# Shaping a minibinder for a bacterial DUF4468 protein

The target was a bacterial DUF4468 domain-containing protein. Its site combined strands and helices, with aromatic and methionine side chains among polar and charged ones.

Target sequence: MKLFRIFLSLLLALPGACLAELANENLLQNMPDGYKVDFQTRQGNMLLKEMVPRAQTVKNWTEMLTTQIFLSMKNATPEQFQTRMEKSWLVACKDGGVASVTKGEENGYAFSIWLQTCPLNQSTGKPEVTFFKAIKGNDSFYLVQKAFKFDLGCPKMLQNNQFLSPKKWPYLPEQENVVLRFMISRIVTGTSS

Starting minibinder: MDDEDLTDEEIEALFNMAIAHIKRRLNGESSADTFEKFAKLYNESDDDDDDDDDGDFDLFDDL

In silico complex, binder last:
Amino acid sequence: MKLFRIFLSLLLALPGACLAELANENLLQNMPDGYKVDFQTRQGNMLLKEMVPRAQTVKNWTEMLTTQIFLSMKNATPEQFQTRMEKSWLVACKDGGVASVTKGEENGYAFSIWLQTCPLNQSTGKPEVTFFKAIKGNDSFYLVQKAFKFDLGCPKMLQNNQFLSPKKWPYLPEQENVVLRFMISRIVTGTSS
Amino acid sequence: MDDEDLTDEEIEALFNMAIAHIKRRLNGESSADTFEKFAKLYNESDDDDDDDDDGDFDLFDDL
Repeated sequence: MKLFRIFLSLLLALPGACLAELANENLLQNMPDGYKVDFQTRQGNMLLKEMVPRAQTVKNWTEMLTTQIFLSMKNATPEQFQTRMEKSWLVACKDGGVASVTKGEENGYAFSIWLQTCPLNQSTGKPEVTFFKAIKGNDSFYLVQKAFKFDLGCPKMLQNNQFLSPKKWPYLPEQENVVLRFMISRIVTGTSS
Repeated sequence: MDDEDLTDEEIEALFNMAIAHIKRRLNGESSADTFEKFAKLYNESDDDDDDDDDGDFDLFDDL
């Protein structure tokens, strides 16, 4: 009887999944309340989407959610991606920092979550923090970023420069939990191949 | 089962695209400014973009 398998598959299926052209996997990520897509593009095998609060733009933002999908990139690991991103950040940002948050496997997909800090971006004059989640899919590679840009005139930032220190980021569980909730992105599989 | 793997060179290029995106952002450059310049160089696209994107990854046809 096929009914028991159909019933069990319905319990595991997420509603409203919009399947990619040839993929059996889908990145589940909801847009945060009050955000809009302000820019998206494709460069060959890389899809990019940038989302900001509705009152902001990709040219003038204090927080931004970025999703990148690397189509057909099946053999890279989250750790390889993390290592390269960290190295480039430390070259580009004086006194920059990096810290691992967590890594593991979700629904059979390897992932890594980490953060990168820039106490003073000399090009913009502003401190930045970006949280990353990289997910190795069976069909594609996924990168989600949540970036925060601060003003130096902010009293809380000026009173506690240790807020942007890599050593302090793992010790701020409230902010970490908020970022992790926004970066809860996961891959689910369809019921047919 | 999956024999459409990218070559090592193609994988490296994708890593470099991600790195370039972050470097541009750290330089205070928006992706919109960068691609707007390239779009004008290739054709005079009529950029009445609606920005009401529905979240699909089907990036536009007219880049």

The 63-residue binder met this site mainly through its first helix, followed by a second helix and an acidic tail. All structures and binding outcomes described here were computed rather than measured.

## Variant 1: Glu12Trp/Phe60Leu

Together, Glu12Trp/Phe60Leu were predicted to diminish binding. Glu12, in the binder's first helix, had formed a salt bridge with target Arg84, which tryptophan cannot do, while tail residue Phe60 only grazed target Gln40. No reliable pose emerged, so the bridge's role was an inference.

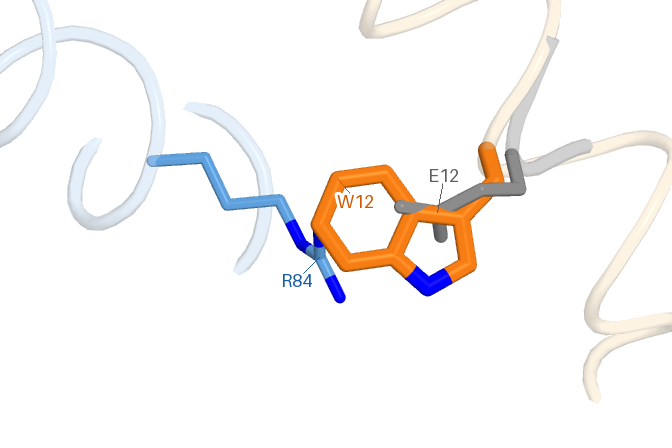
Glu12Trp beside target Arg84, with the old side chain gray, the new one orange and the target residue blue. Here and below, any dashes link polar atoms that lie close in one sampled model; a bond that most other predictions lack is treated as absent in the text.

## Variant 2: Ala18Tyr/Phe57Val

Predicted binding diminished with Ala18Tyr/Phe57Val. The binder's small Ala18 had nestled against target Phe70 and Phe81, whereas Phe57 in the tail had no lasting partner. Tyrosine may have been too bulky for that space, although the complex could not be modelled with confidence.

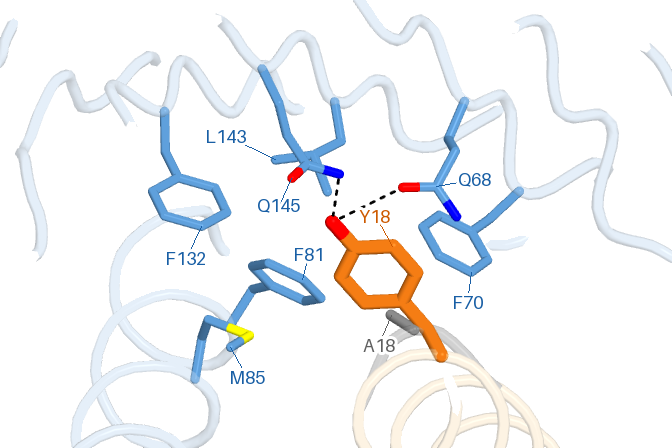
Ala18Tyr among target residues including Phe70, Phe81 and Phe132.

## Variant 3: His21Ser

The single swap His21Ser was predicted to diminish binding. From the first helix, histidine had rested on target Leu48 and hydrogen-bonded to target Glu50. The new pose was uncertain, but serine was probably too short to do both jobs.

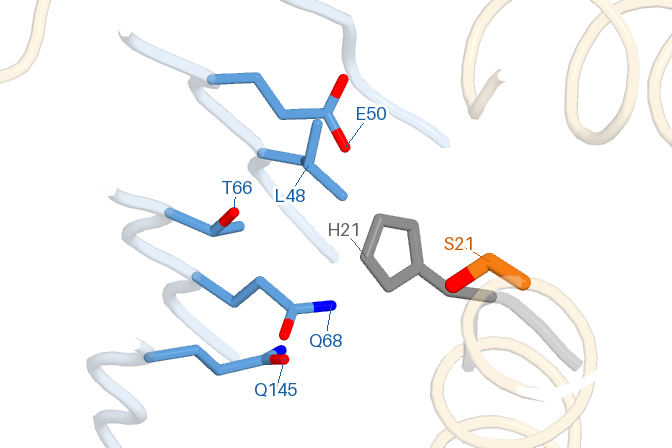
His21Ser near target Leu48, Glu50, Thr66, Gln68 and Gln145.

## Variant 4: Asp56Ser

Asp56Ser left predicted binding about the same and was not kept. Neither side chain at this tail position engaged the target steadily. The pose shifted and binder Leu59 left target Leu47, at no evident cost.

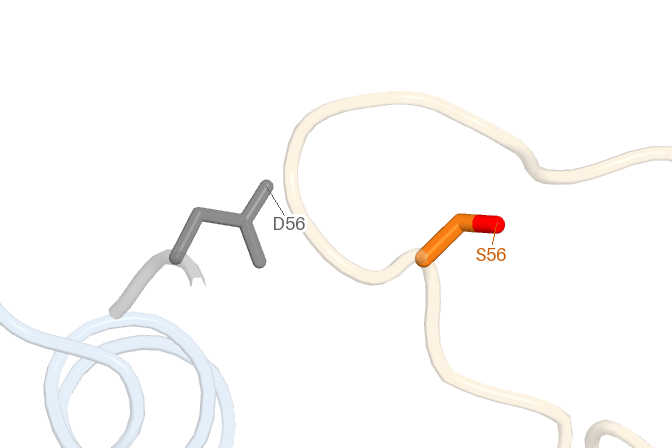
Asp56Ser, with the old binder overlaid on the new pose and no target residue close enough to draw.

## Variant 5: Asp51Pro/Leu63Asp

The pair Asp51Pro/Leu63Asp made little difference to predicted binding and was set aside. Both tail positions lacked stable target contacts before and after, which may explain their tolerance of such different chemistry.

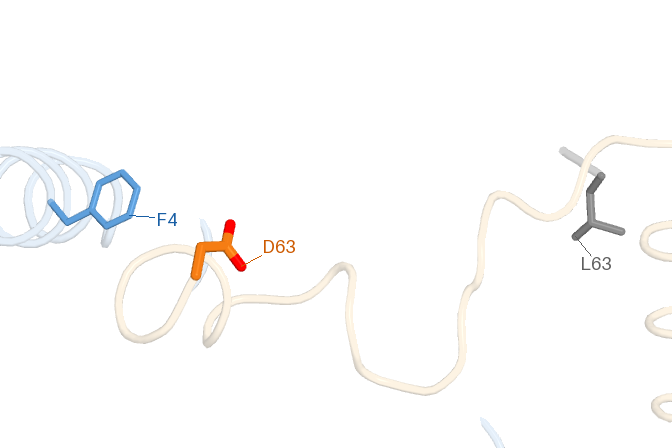
Leu63Asp near target Phe4, with the old binder overlaid on the new pose.

## Variant 6: Leu26Val/Ser30Gly

Leu26Val/Ser30Gly was predicted to diminish binding sharply. Late in the first helix, Leu26 had leaned on target Trp89, its backbone hydrogen-bonded to target Asn121. Ser30, in the following loop, had touched target Val58 and Lys59. No dependable pose remained; valine's shorter reach, glycine's flexibility or both could have been responsible.

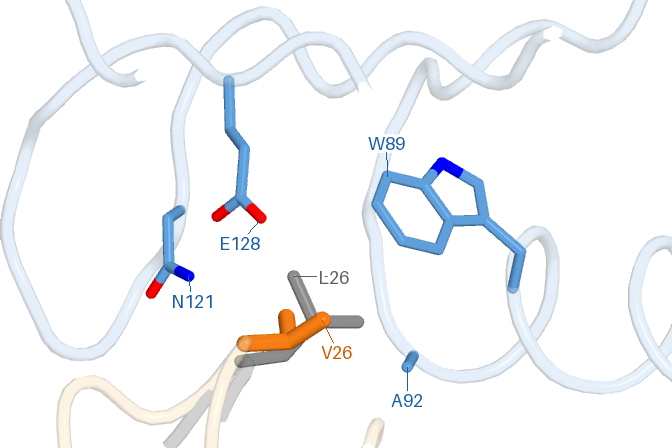
Leu26Val with target Trp89, Ala92, Asn121 and Glu128.

## Variant 7: Glu4Gln

With Glu4Gln, predicted binding held steady, and the swap was dropped. Both residues, in the binder's opening loop, merely brushed target Ser72 and Lys74, suggesting that the negative charge contributed little.

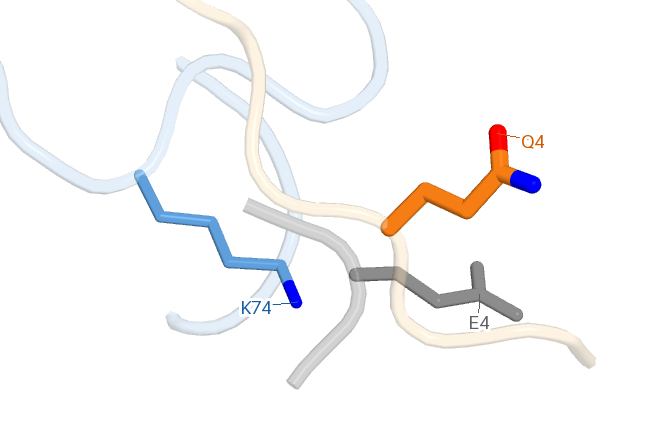
Glu4Gln beside target Lys74.

## Variant 8: Phe15Trp

Phe15Trp had no appreciable effect on predicted binding and was not retained. Like phenylalanine, tryptophan reached from the first helix to target Met73, Ala76, Gln80, Phe81 and Arg84. The pocket apparently accommodated a larger aromatic group without benefiting from it.

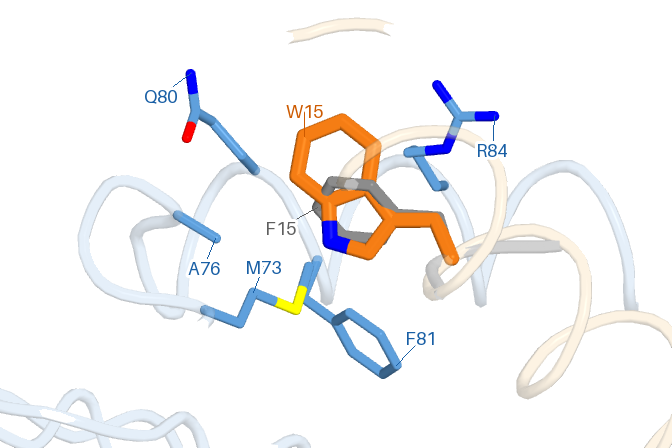
Phe15Trp against target Met73, Ala76, Gln80, Phe81 and Arg84.

## Variant 9: Glu12Arg

Reversing a charge with Glu12Arg was predicted to diminish binding. The salt bridge to target Arg84 gave way to two neighbouring positive charges. That change seemingly outweighed new packing of binder Ile11 on target Met73 and binder Ile19 on target Met85.

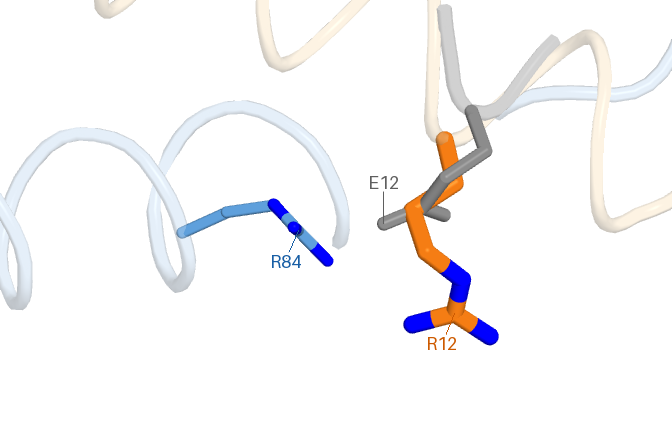
Glu12Arg next to target Arg84.

## Variant 10: Phe15Leu

Phe15Leu diminished computed binding, and the binder could no longer be placed reliably. Since tryptophan had been tolerated here, the pocket around target Met73 and Phe81 probably needed a broad aromatic surface that the smaller leucine could not supply.

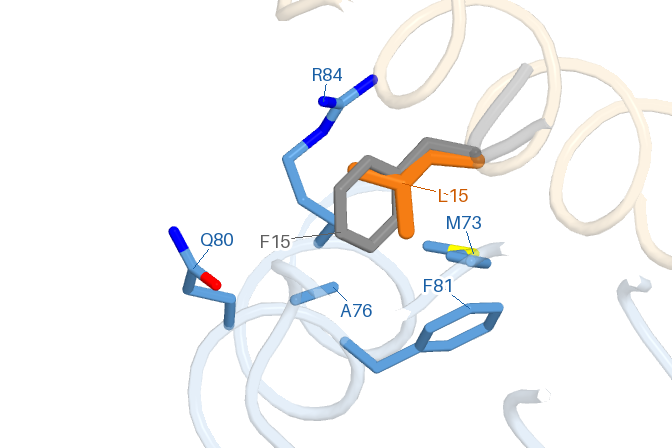
Phe15Leu with target Met73, Ala76, Gln80, Phe81 and Arg84.

## Variant 11: Ile11Val/Leu26Ala

Predicted binding was greatly diminished by Ile11Val/Leu26Ala, which left no trustworthy pose. Early in the first helix, Ile11 had only skimmed target Met73 and Asn75. Trimming binder Leu26 away from target Trp89 was therefore the likelier cause, although neither swap was tested alone.

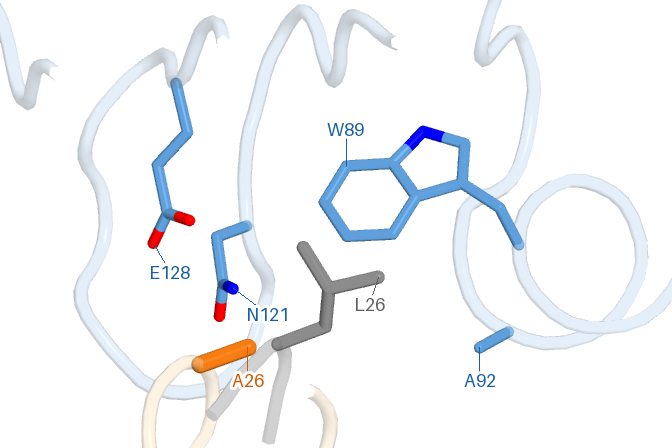
Leu26Ala near target Trp89, Ala92, Asn121 and Glu128.

## Variant 12: Leu26Phe/Asp53Gly

The combination Leu26Phe/Asp53Gly was predicted to diminish binding. Phenylalanine kept leucine's interactions and added packing against target Ala92, Cys93, Cys118 and Asn121, while tail position 53 remained unengaged. Binder Leu59 left target Leu47, but that had been harmless before. The contacts did not explain this result.

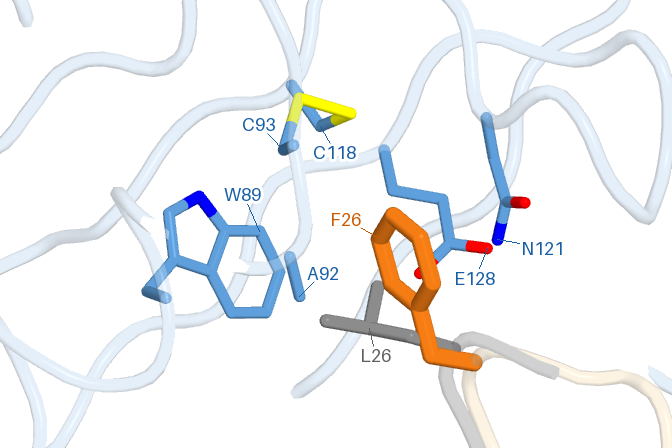
Leu26Phe among target residues including Trp89, Ala92, Cys93 and Cys118.

## Variant 13: Asp53Phe

Predicted binding was essentially unchanged by Asp53Phe. Even a large hydrophobic side chain found no steady partner from this tail position, and a new backbone hydrogen bond from binder Leu26 to target Ser123 brought no evident gain. The starting design remained the running best.

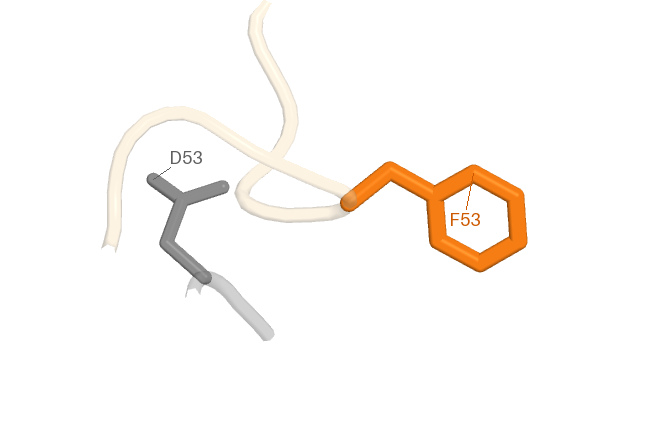
Asp53Phe, with the old binder superimposed on the new pose and no target residue near enough to show.

## Variant 14: Ile19Val/Leu26Met

Ile19Val/Leu26Met was predicted to boost binding and became the running best. In the first helix, Ile19 had pressed on target Arg84 and Ser88, which valine touched only lightly. Met26 preserved leucine's contacts and also reached target Ala92 and Cys118. The pose shifted, and binder Ile22 lost contact with target Trp89.

A long, flexible side chain may have suited position 26 better than short ones or a rigid ring, but the two swaps' contributions could not be separated.

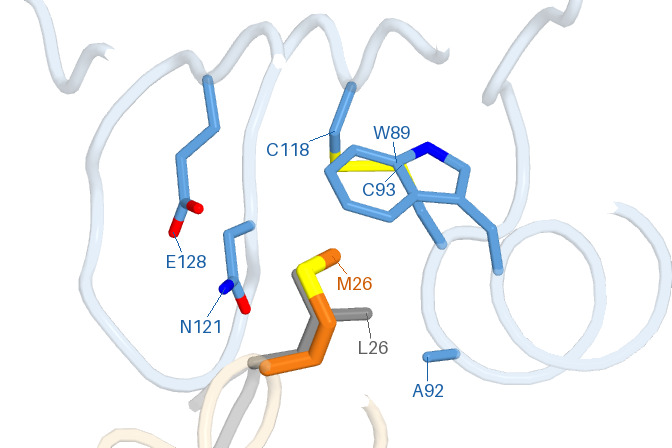
Leu26Met among target residues including Trp89, Ala92, Cys118 and Asn121.

## Variant 15: Ile11Thr

Added to the running best, Ile11Thr boosted predicted binding and was carried forward. Threonine settled against target Met73, which isoleucine had only grazed. Its smaller, partly polar side chain perhaps fitted this edge of the interface more comfortably.

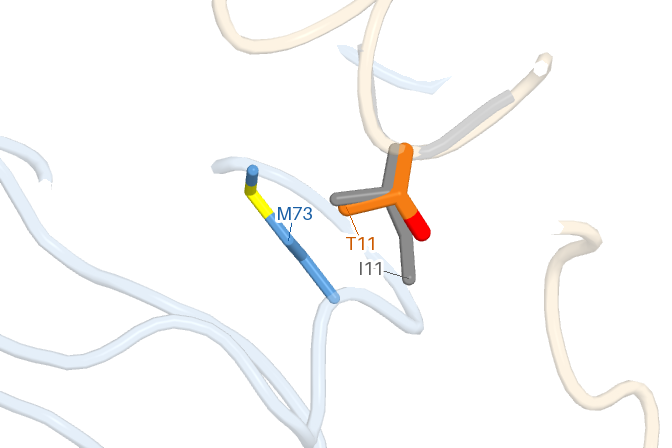
Ile11Thr beside target Met73.

## Variant 16: Lys23Ile

A boost in binding was predicted for Lys23Ile, which joined the running best. Lysine had scarcely reached target Ser88 from the first helix, whereas isoleucine lay against target Met85, Ser88, Trp89 and Ala92. This largely nonpolar surface plausibly preferred a hydrocarbon to a charged side chain.

The pose also moved. Binder Asp8, Thr11 and the Leu6 backbone gained hydrogen bonds to target Asn75, while binder Leu14 parted from target Asn45 and Phe70, and binder Phe15 from target Gln80.

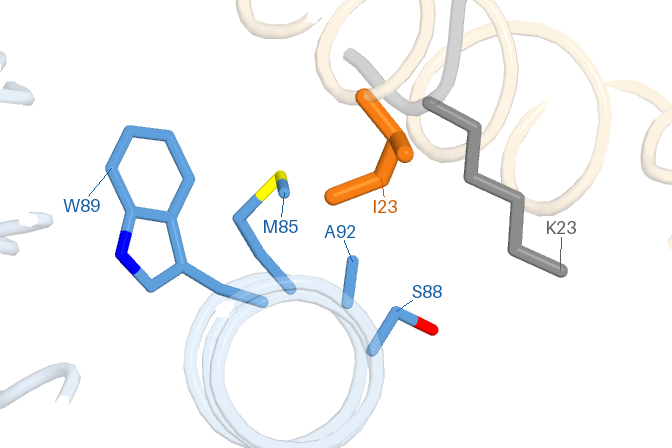
Lys23Ile against target Met85, Ser88, Trp89 and Ala92.

## Variant 17: Asp5Gln

Asp5Gln roughly matched the running best in predicted binding and was not adopted. In the opening loop, glutamine kept aspartate's packing against target Lys74 but lost the salt bridge. Binder Arg25 also lost its bridge to target Glu128, while binder Leu14 regained target Phe70, possibly compensating.

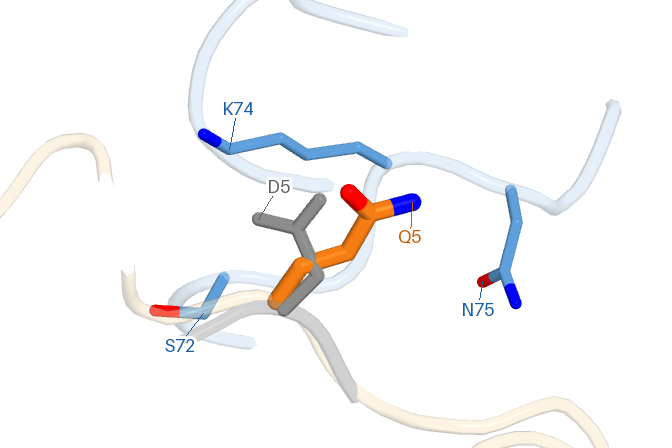
Asp5Gln near target Ser72, Lys74 and Asn75.

## What the target wanted from a binder

The best design overall was variant 16, carrying Ile11Thr/Ile19Val/Lys23Ile/Leu26Met. Together, these swaps were predicted to boost binding greatly over the start.

Final sequence: MDDEDLTDEETEALFNMAVAHIIRRMNGESSADTFEKFAKLYNESDDDDDDDDDGDFDLFDDL

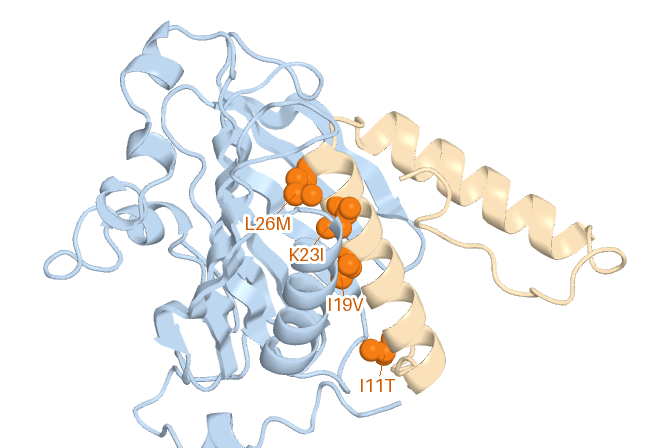
The final complex, with the target pale blue, the binder pale orange and side chains that differ from the start as orange spheres.

The predictions favored a hydrophobic face on the binder's first helix: an aromatic residue at 15 against target Met73 and Phe81, probably a small one at 18, and isoleucines at 22 and 23, both of which met target Met85 and Trp89 in the final model. Methionine at binder position 26, accompanied by valine at 19, extended this face toward target Cys118.

Polar contacts bordered that face. The models favored binder Glu12 opposite target Arg84, and binder Thr11 beside target Met73 and Asn75. Histidine was preferred to serine at binder position 21, although it was not among the final contacts.

The changes to avoid were a positive charge at binder position 12, leucine at 15 and, judging only from paired swaps, tryptophan at 12, tyrosine at 18, and short side chains or phenylalanine at 26. Swaps confined to the opening loop or the tail offered no predicted gain.